Mutating a minibinder against a bacterial protein kinase domain-containing protein

The starting design is a 91-residue minibinder with three helices and a trailing loop. It sits against a largely helical surface of a protein kinase domain-containing protein from Gammaproteobacteria.

Target sequence, possibly one domain of the full protein: MTRSTSGTVKGALPFMAPEMMFRQKGDQLTCALDIWSIGAMMFKLMTGEYPFGVFLNAAVNVKNQKRLDWPSFMTENAQFAPLCRELQKIVDSCLEYDPAKRPTANDLVKMCQNLCYQTSKRHEATVYKLIQNGYSGFAKSQDHDVFFSIHSLYGASSVPSGSKISYSKFPGHPNARAHPVIIEK

Starting binder sequence: MDDDERMLKFLLNRLRGFFKALAGNDSQKRVEVLHEYGPVLVEFLKMVAELLEKSKKKGYSAKKVLREIFKQLSKFAKDRGFDFDFDDFFR

Predicted complex (target, then binder):
Amino acid sequence: MTRSTSGTVKGALPFMAPEMMFRQKGDQLTCALDIWSIGAMMFKLMTGEYPFGVFLNAAVNVKNQKRLDWPSFMTENAQFAPLCRELQKIVDSCLEYDPAKRPTANDLVKMCQNLCYQTSKRHEATVYKLIQNGYSGFAKSQDHDVFFSIHSLYGASSVPSGSKISYSKFPGHPNARAHPVIIEK
Amino acid sequence: MDDDERMLKFLLNRLRGFFKALAGNDSQKRVEVLHEYGPVLVEFLKMVAELLEKSKKKGYSAKKVLREIFKQLSKFAKDRGFDFDFDDFFR
Repeated sequence: MTRSTSGTVKGALPFMAPEMMFRQKGDQLTCALDIWSIGAMMFKLMTGEYPFGVFLNAAVNVKNQKRLDWPSFMTENAQFAPLCRELQKIVDSCLEYDPAKRPTANDLVKMCQNLCYQTSKRHEATVYKLIQNGYSGFAKSQDHDVFFSIHSLYGASSVPSGSKISYSKFPGHPNARAHPVIIEK
Repeated sequence: MDDDERMLKFLLNRLRGFFKALAGNDSQKRVEVLHEYGPVLVEFLKMVAELLEKSKKKGYSAKKVLREIFKQLSKFAKDRGFDFDFDDFFR
């Protein structure tokens, strides 16, 4: 259906980079299109909203460089605020109007390495000792002890002794380190 | 590729939980979901960035993997009332 091809474009506008939307004869398109689309997708995942709206409003807002502000709820939890601010910086850089100012894919990999999150195997353990007035703790799994601090705890501000946790394991001394730590019900 | 596929399935299962939790409809619920699933979002971003970097190598088809990831993510999101449509403009 010929009108459906316009509808397909309409459905994708919230993630379309400005140089694709407003392409002029002779313009070169680069991999920076993909970086913009990643940024717009992450904004939607993190906030629940499209960064520039939908349909014709998206095109107008992209052209005028009028992006939705980051909502305050992302930085209201002191434990998660540092991570959320770093994610916001990454997404902001992906949504630069000028494609030359956007990070490359390799730049994004480097930025993410400093966030210390992994897709590696999750482990389970039980917290058996808290130290430094609950600021840090130890958990025991079947074959190792793991150390964590509350800076690695996600979804809660503290963890009681006896809690079951899930985590990914990092090398550490004298014990492996857990990050991120999530309390299991 | 086997590692990429295994990671894709793990991440998609985690994101399925994310969208299920987001099915709530107020900002308080969104704060709770972001607190619980923030690490999943970081891992997702890292995986996408790594796959894009790998697409520079001759003979590697990271774009096919990414397209499949986004197809499935769009389907999961739409099934739960979120409109994520990546089909035409994310290669």

Binder helix 2 makes most of the contacts, running from target F73 and F80 past L83 and M42 to I38 and V109. Helix 1 touches target L45, helix 3 meets target M41, and the loop reaches target F15, K44 and Y50. All structures and outcomes here are computed, so each verdict comes from a prediction and none from an experiment.

Mutations always refer to the binder. Each design is compared with the baseline, the best design so far.

Q: Binder F44 rests on target M41 and L45, while its helix 2 neighbor E43 has no stable partner. What does E43Q/F44K do?

A: Predicted affinity decreases sharply, and the binder cannot be placed reliably. A likely cause is the charged lysine facing two nonpolar side chains, although E43Q is not tested separately.

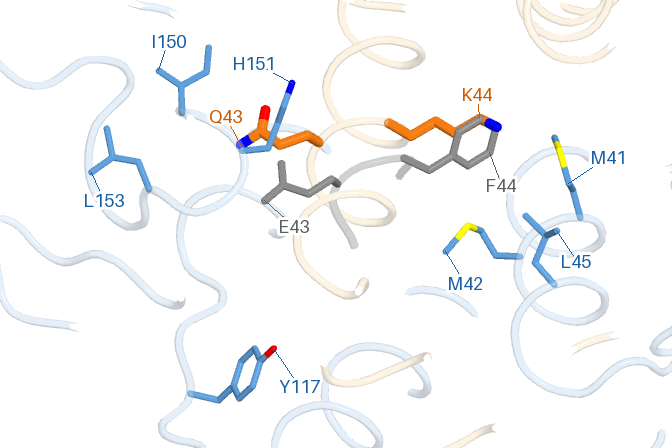
E43Q/F44K near target M41, L45 and Y117, with old side chains in gray, new ones in orange and target residues in blue. Here and below, any dashes link polar atoms that lie close in one sampled model; a bond that most other predictions lack is treated as absent in the text.

Q: Also on helix 2, V42 touches target L83, L87 and L115, and A49 touches target L108 and V109. How does V42M/A49K fare?

A: Predicted binding is much weaker, with no dependable arrangement of the complex. Both mutations lengthen side chains at hydrophobic sites, so crowding or a buried charge could be responsible.

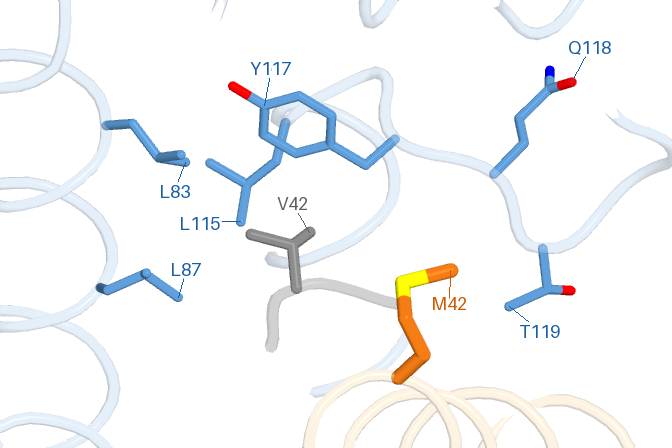
V42M, overlaid on the earlier design's pose, with target L83, L87 and L115.

Q: E36 on helix 2 lacks a consistent contact, and L73 on helix 3 only grazes target M41. What follows from E36R/L73K?

A: The pair is predicted to impair binding severely, leaving the binder's position uncertain. The sparse original contacts do not explain so large a loss.

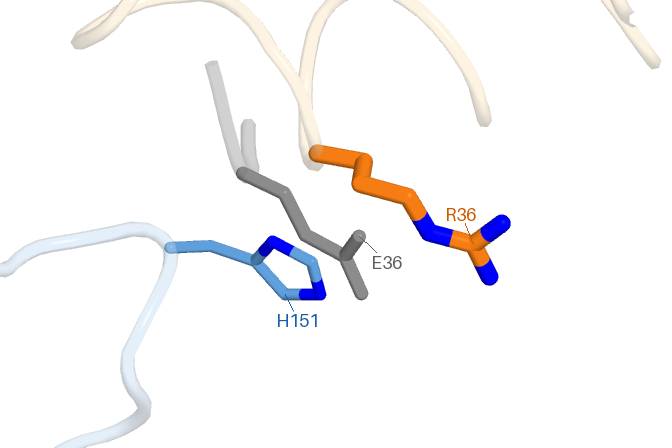
E36R beside target H151.

Q: In the loop, D83 makes a backbone hydrogen bond to target Y50, and F86 lies against target F15 and M41. What happens with D83W/F86Y?

A: Predicted affinity decreases. The binder shifts, picking up contacts with target H151 and H179. Binder W83 keeps the backbone bond, but Y86 has no lasting partner, so lost nonpolar packing may outweigh the gains.

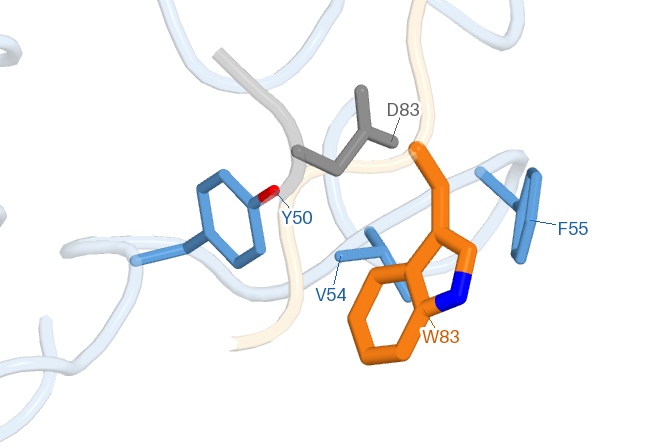
D83W with target Y50, V54 and F55.

Q: Binder L73 brushes target M41, and R91 at the loop's end makes no regular contact. What is the effect of L73Y/R91K?

A: Predicted binding is about the same, and the baseline stays. Neither new side chain engages the target consistently, which may explain the indifference. The binder does shift, forming hydrogen bonds to target S149 and R177 without net benefit.

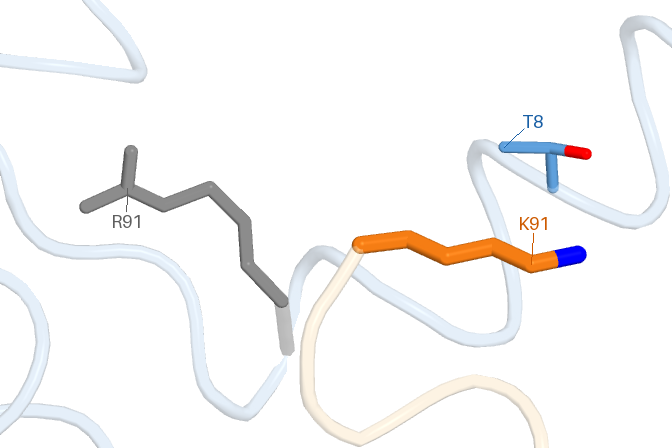
R91K near target T8, with the old binder overlaid on the new pose.

Q: Binder A49 sits against target L108 and V109, and D83 has its backbone bond to target Y50. How does A49T/D83F compare?

A: Predicted affinity drops steeply, and no reliable complex emerges. Branched threonine may fit poorly in alanine's space and is less suited to a helix, but the loop mutation could also contribute.

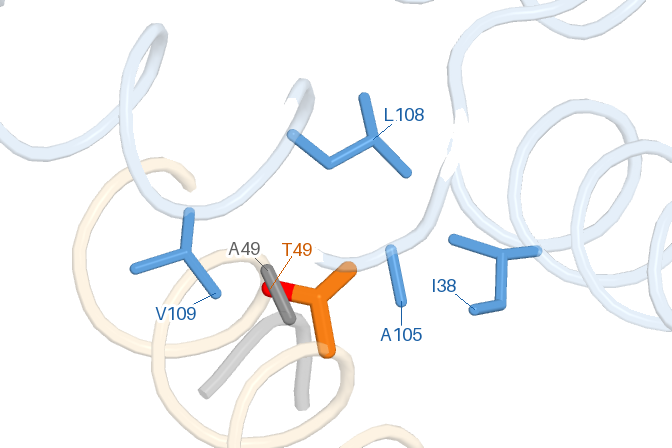
A49T among target I38, A105, L108 and V109.

Q: L34 on helix 2 nestles against target F73, M74 and C84, while D83 bonds to target Y50. What does L34R/D83Q bring?

A: Binding is predicted to be far weaker, with the placement unresolved. Arginine plausibly suits this nonpolar patch poorly, though its effect cannot be separated from that of D83Q.

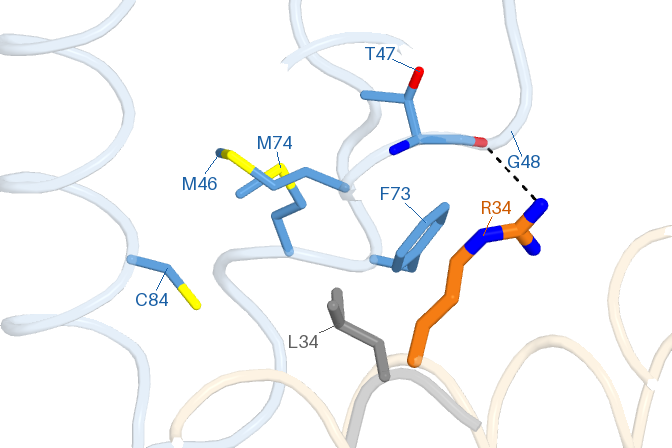
L34R with target M46, F73, M74 and C84.

Q: F19 on helix 1 contacts target L45, and P39 on helix 2 contacts target Y117 and Y154. What comes of F19E/P39A?

A: The mutations are predicted to impair binding, and the new contacts are too uncertain to read. Both remove nonpolar surface, which probably costs packing against the target's leucine and aromatic rings.

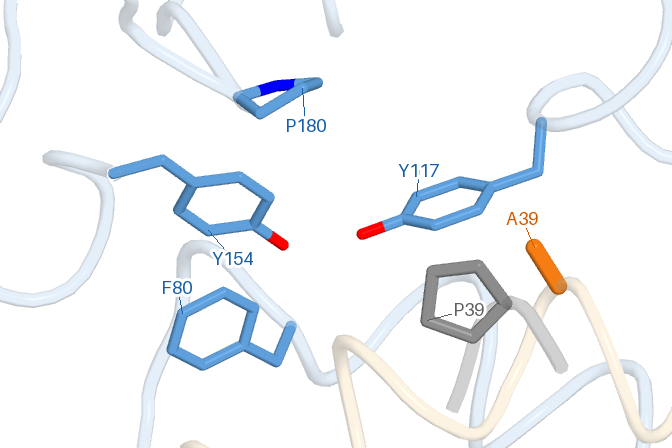
P39A with target F80, Y117 and Y154.

Q: Binder E43 has no settled contact, while A49 faces target L108 and V109. Where does E43L/A49Y lead?

A: There is a large decrease in predicted affinity, with no trustworthy placement. Lysine, threonine and tyrosine at binder position 49 all accompany large losses. This suggests limited room there, although each comes with a second mutation.

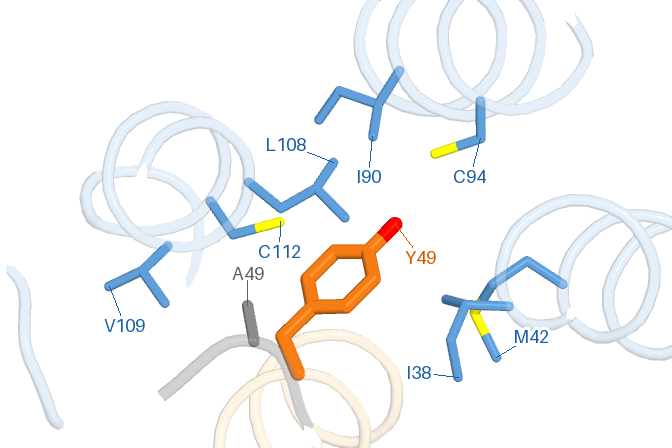
A49Y with target I38, M42, L108, V109 and C112.

Q: On helix 2, H35 touches target N77 and F80, and G38 just reaches target L83. What does H35N/G38F do?

A: Predicted affinity increases, and this design becomes the baseline. Binder F38 packs against target M74, L83, C84 and L87, while N35 retains target F80 and adds a backbone hydrogen bond to target R177. The binder shifts, bringing helix 1 onto target Y117 and Y154 as R30 leaves target F73. Filling a hydrophobic hollow with a ring is a plausible reason, but the gain belongs to the pair.

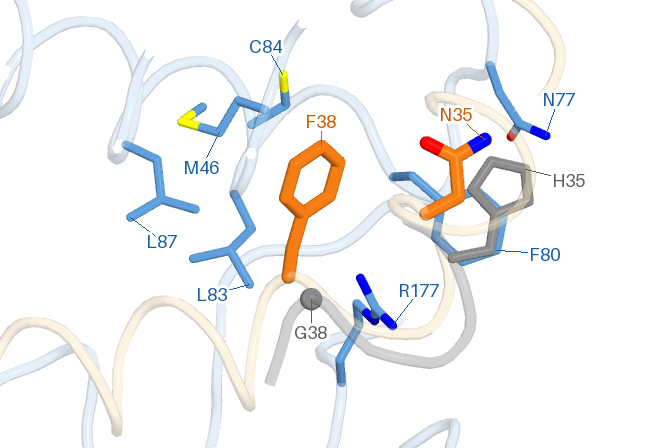
H35N/G38F with target N77, F80, L83, C84, L87 and R177.

Q: F10 on helix 1 now touches target Y154, and F90 in the loop lies against target D34. How does F10Y/F90N fare?

A: Predicted binding is stronger, and both mutations carry forward. Binder Y10 stays on target Y154, and N90 hydrogen-bonds to target D34, whose carboxylate probably suits an amide better than a nonpolar ring. Elsewhere, packing is gained on target I38, M41 and V109 while binder M7 loses contacts, so the benefit may be spread out.

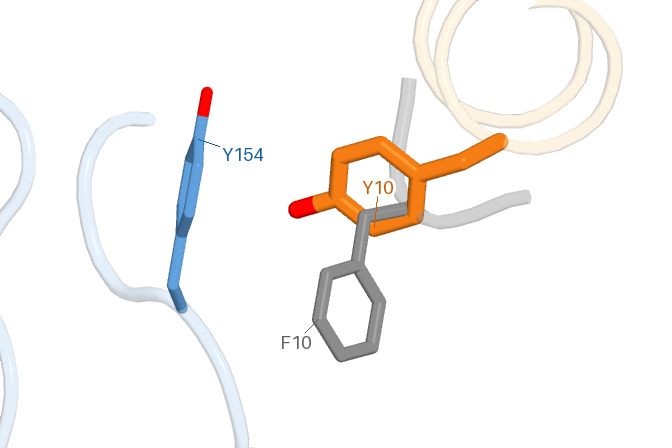
F10Y beside target Y154.

Q: Binder V42 is now surrounded by target L83, L87, C112, L115 and C116, while D87 in the loop has no steady partner. What happens with V42A/D87A?

A: Predicted affinity decreases. Binder A42 reaches only target L87, suggesting that alanine underfills the pocket. In the loop, F86 also loses target F15 and M41, although binder F82 gains contacts.

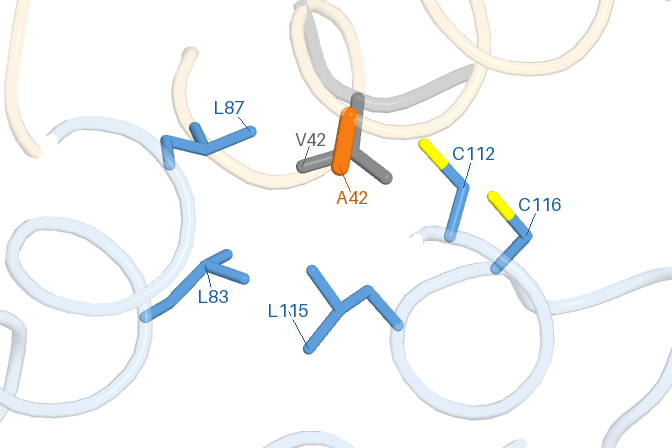
V42A with target L83, L87, C112, L115 and C116.

Q: In this baseline, L34 contacts target M46 and M74, and F84 in the loop contacts target K44 and G48. What is the result of L34I/F84L?

A: Predicted binding is far weaker. Binder I34 touches target F73 instead, and L84 keeps only target K44. Both remain hydrophobic, so shape seems to matter at one or both sites.

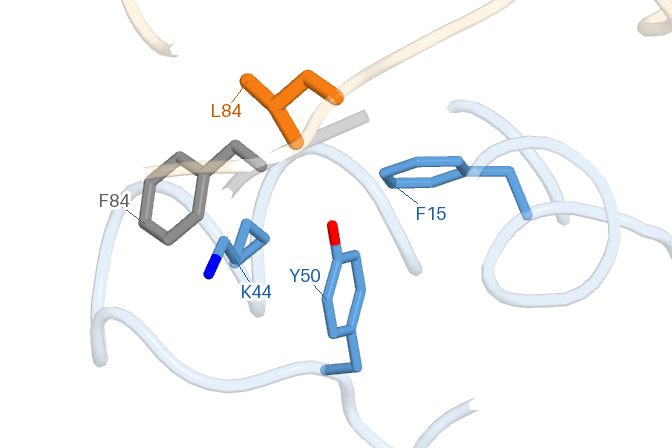
F84L near target F15, K44 and Y50, with the old binder overlaid on the new pose.

Q: F70 on helix 3 leans on target F15 and M41, and binder F84 on target K44 and G48. What about F70L/F84T?

A: This pair is predicted to impair binding greatly. Binder L70 keeps the same partners and T84 hydrogen-bonds to target Y50, while contacts with target H151 and V109 are lost elsewhere. The new bond apparently cannot replace the packing of two aromatic rings.

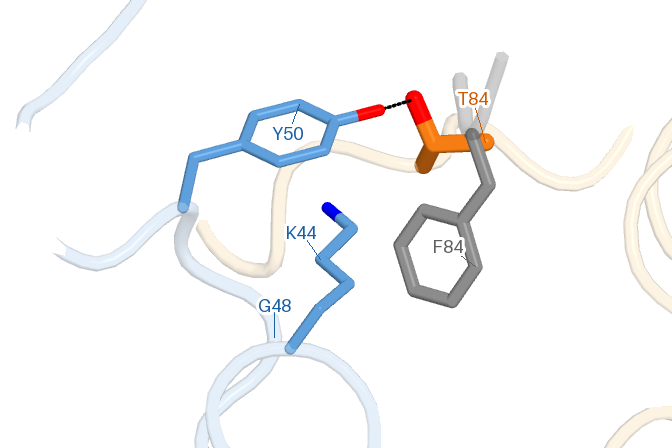
F84T with target K44, G48 and Y50.

Q: E50 on helix 2 touches target V109, and binder D87 has no persistent contact. What does E50K/D87A do?

A: It is predicted to improve binding and becomes the baseline. Binder K50 only skims target V109 and Q118, and A87 finds no stable partner, so their own contacts do not explain the gain. Nearby, binder E43, F44 and K46 gain packing on target Y117, M42 and V109, respectively, while K46 leaves target Q113. This adjustment or the reduced negative charge may help.

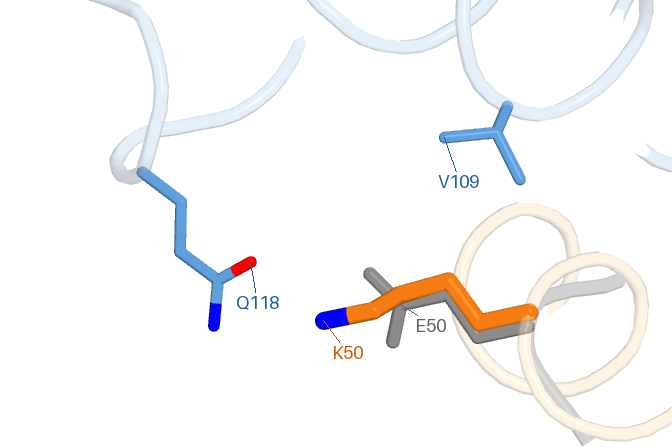
E50K with target V109 and Q118.

The best design overall carries F10Y/H35N/G38F/E50K/D87A/F90N. Its interface is modelled with confidence, and its predicted binding is much stronger than that of the start.

Final binder sequence: MDDDERMLKYLLNRLRGFFKALAGNDSQKRVEVLNEYFPVLVEFLKMVAKLLEKSKKKGYSAKKVLREIFKQLSKFAKDRGFDFDFADFNR

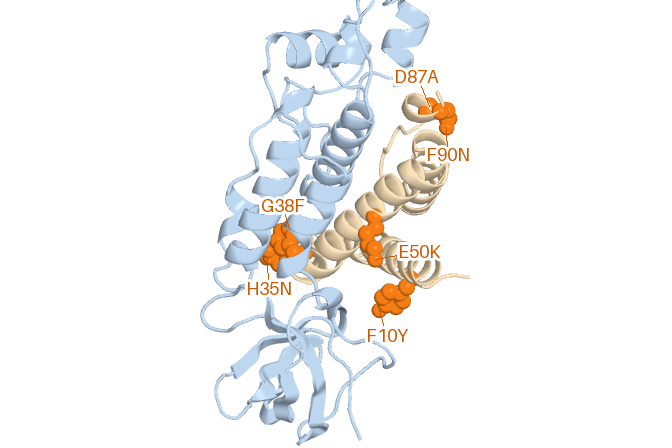
The whole final complex, with the target in pale blue, the binder in pale orange and side chains that differ from the start as orange spheres.

Against this target, the predictions favor a long helix with a closely fitted hydrophobic face. That means an aromatic ring at binder position 38 against target M74, F80 and L83, valine at 42 against target L87 and L115, and phenylalanine at 44 against target M41, M42 and L45. Leucine at binder position 34 and a small alanine at 49 flank them. Binder F19, P39, F70, F84 and F86 supply further packing that appears worth keeping.

Polar groups are favored where they find partners: in the final model, binder E36 pairs with target S149 and R177, binder R14 and Y37 with target H151, and binder K46 with target Q118. The predictions argue against charge at binder positions 19, 34 and 44, larger side chains at 49, resizing 42 and removing the ring at 84. Because every design changes two residues, these preferences for single positions remain inferences.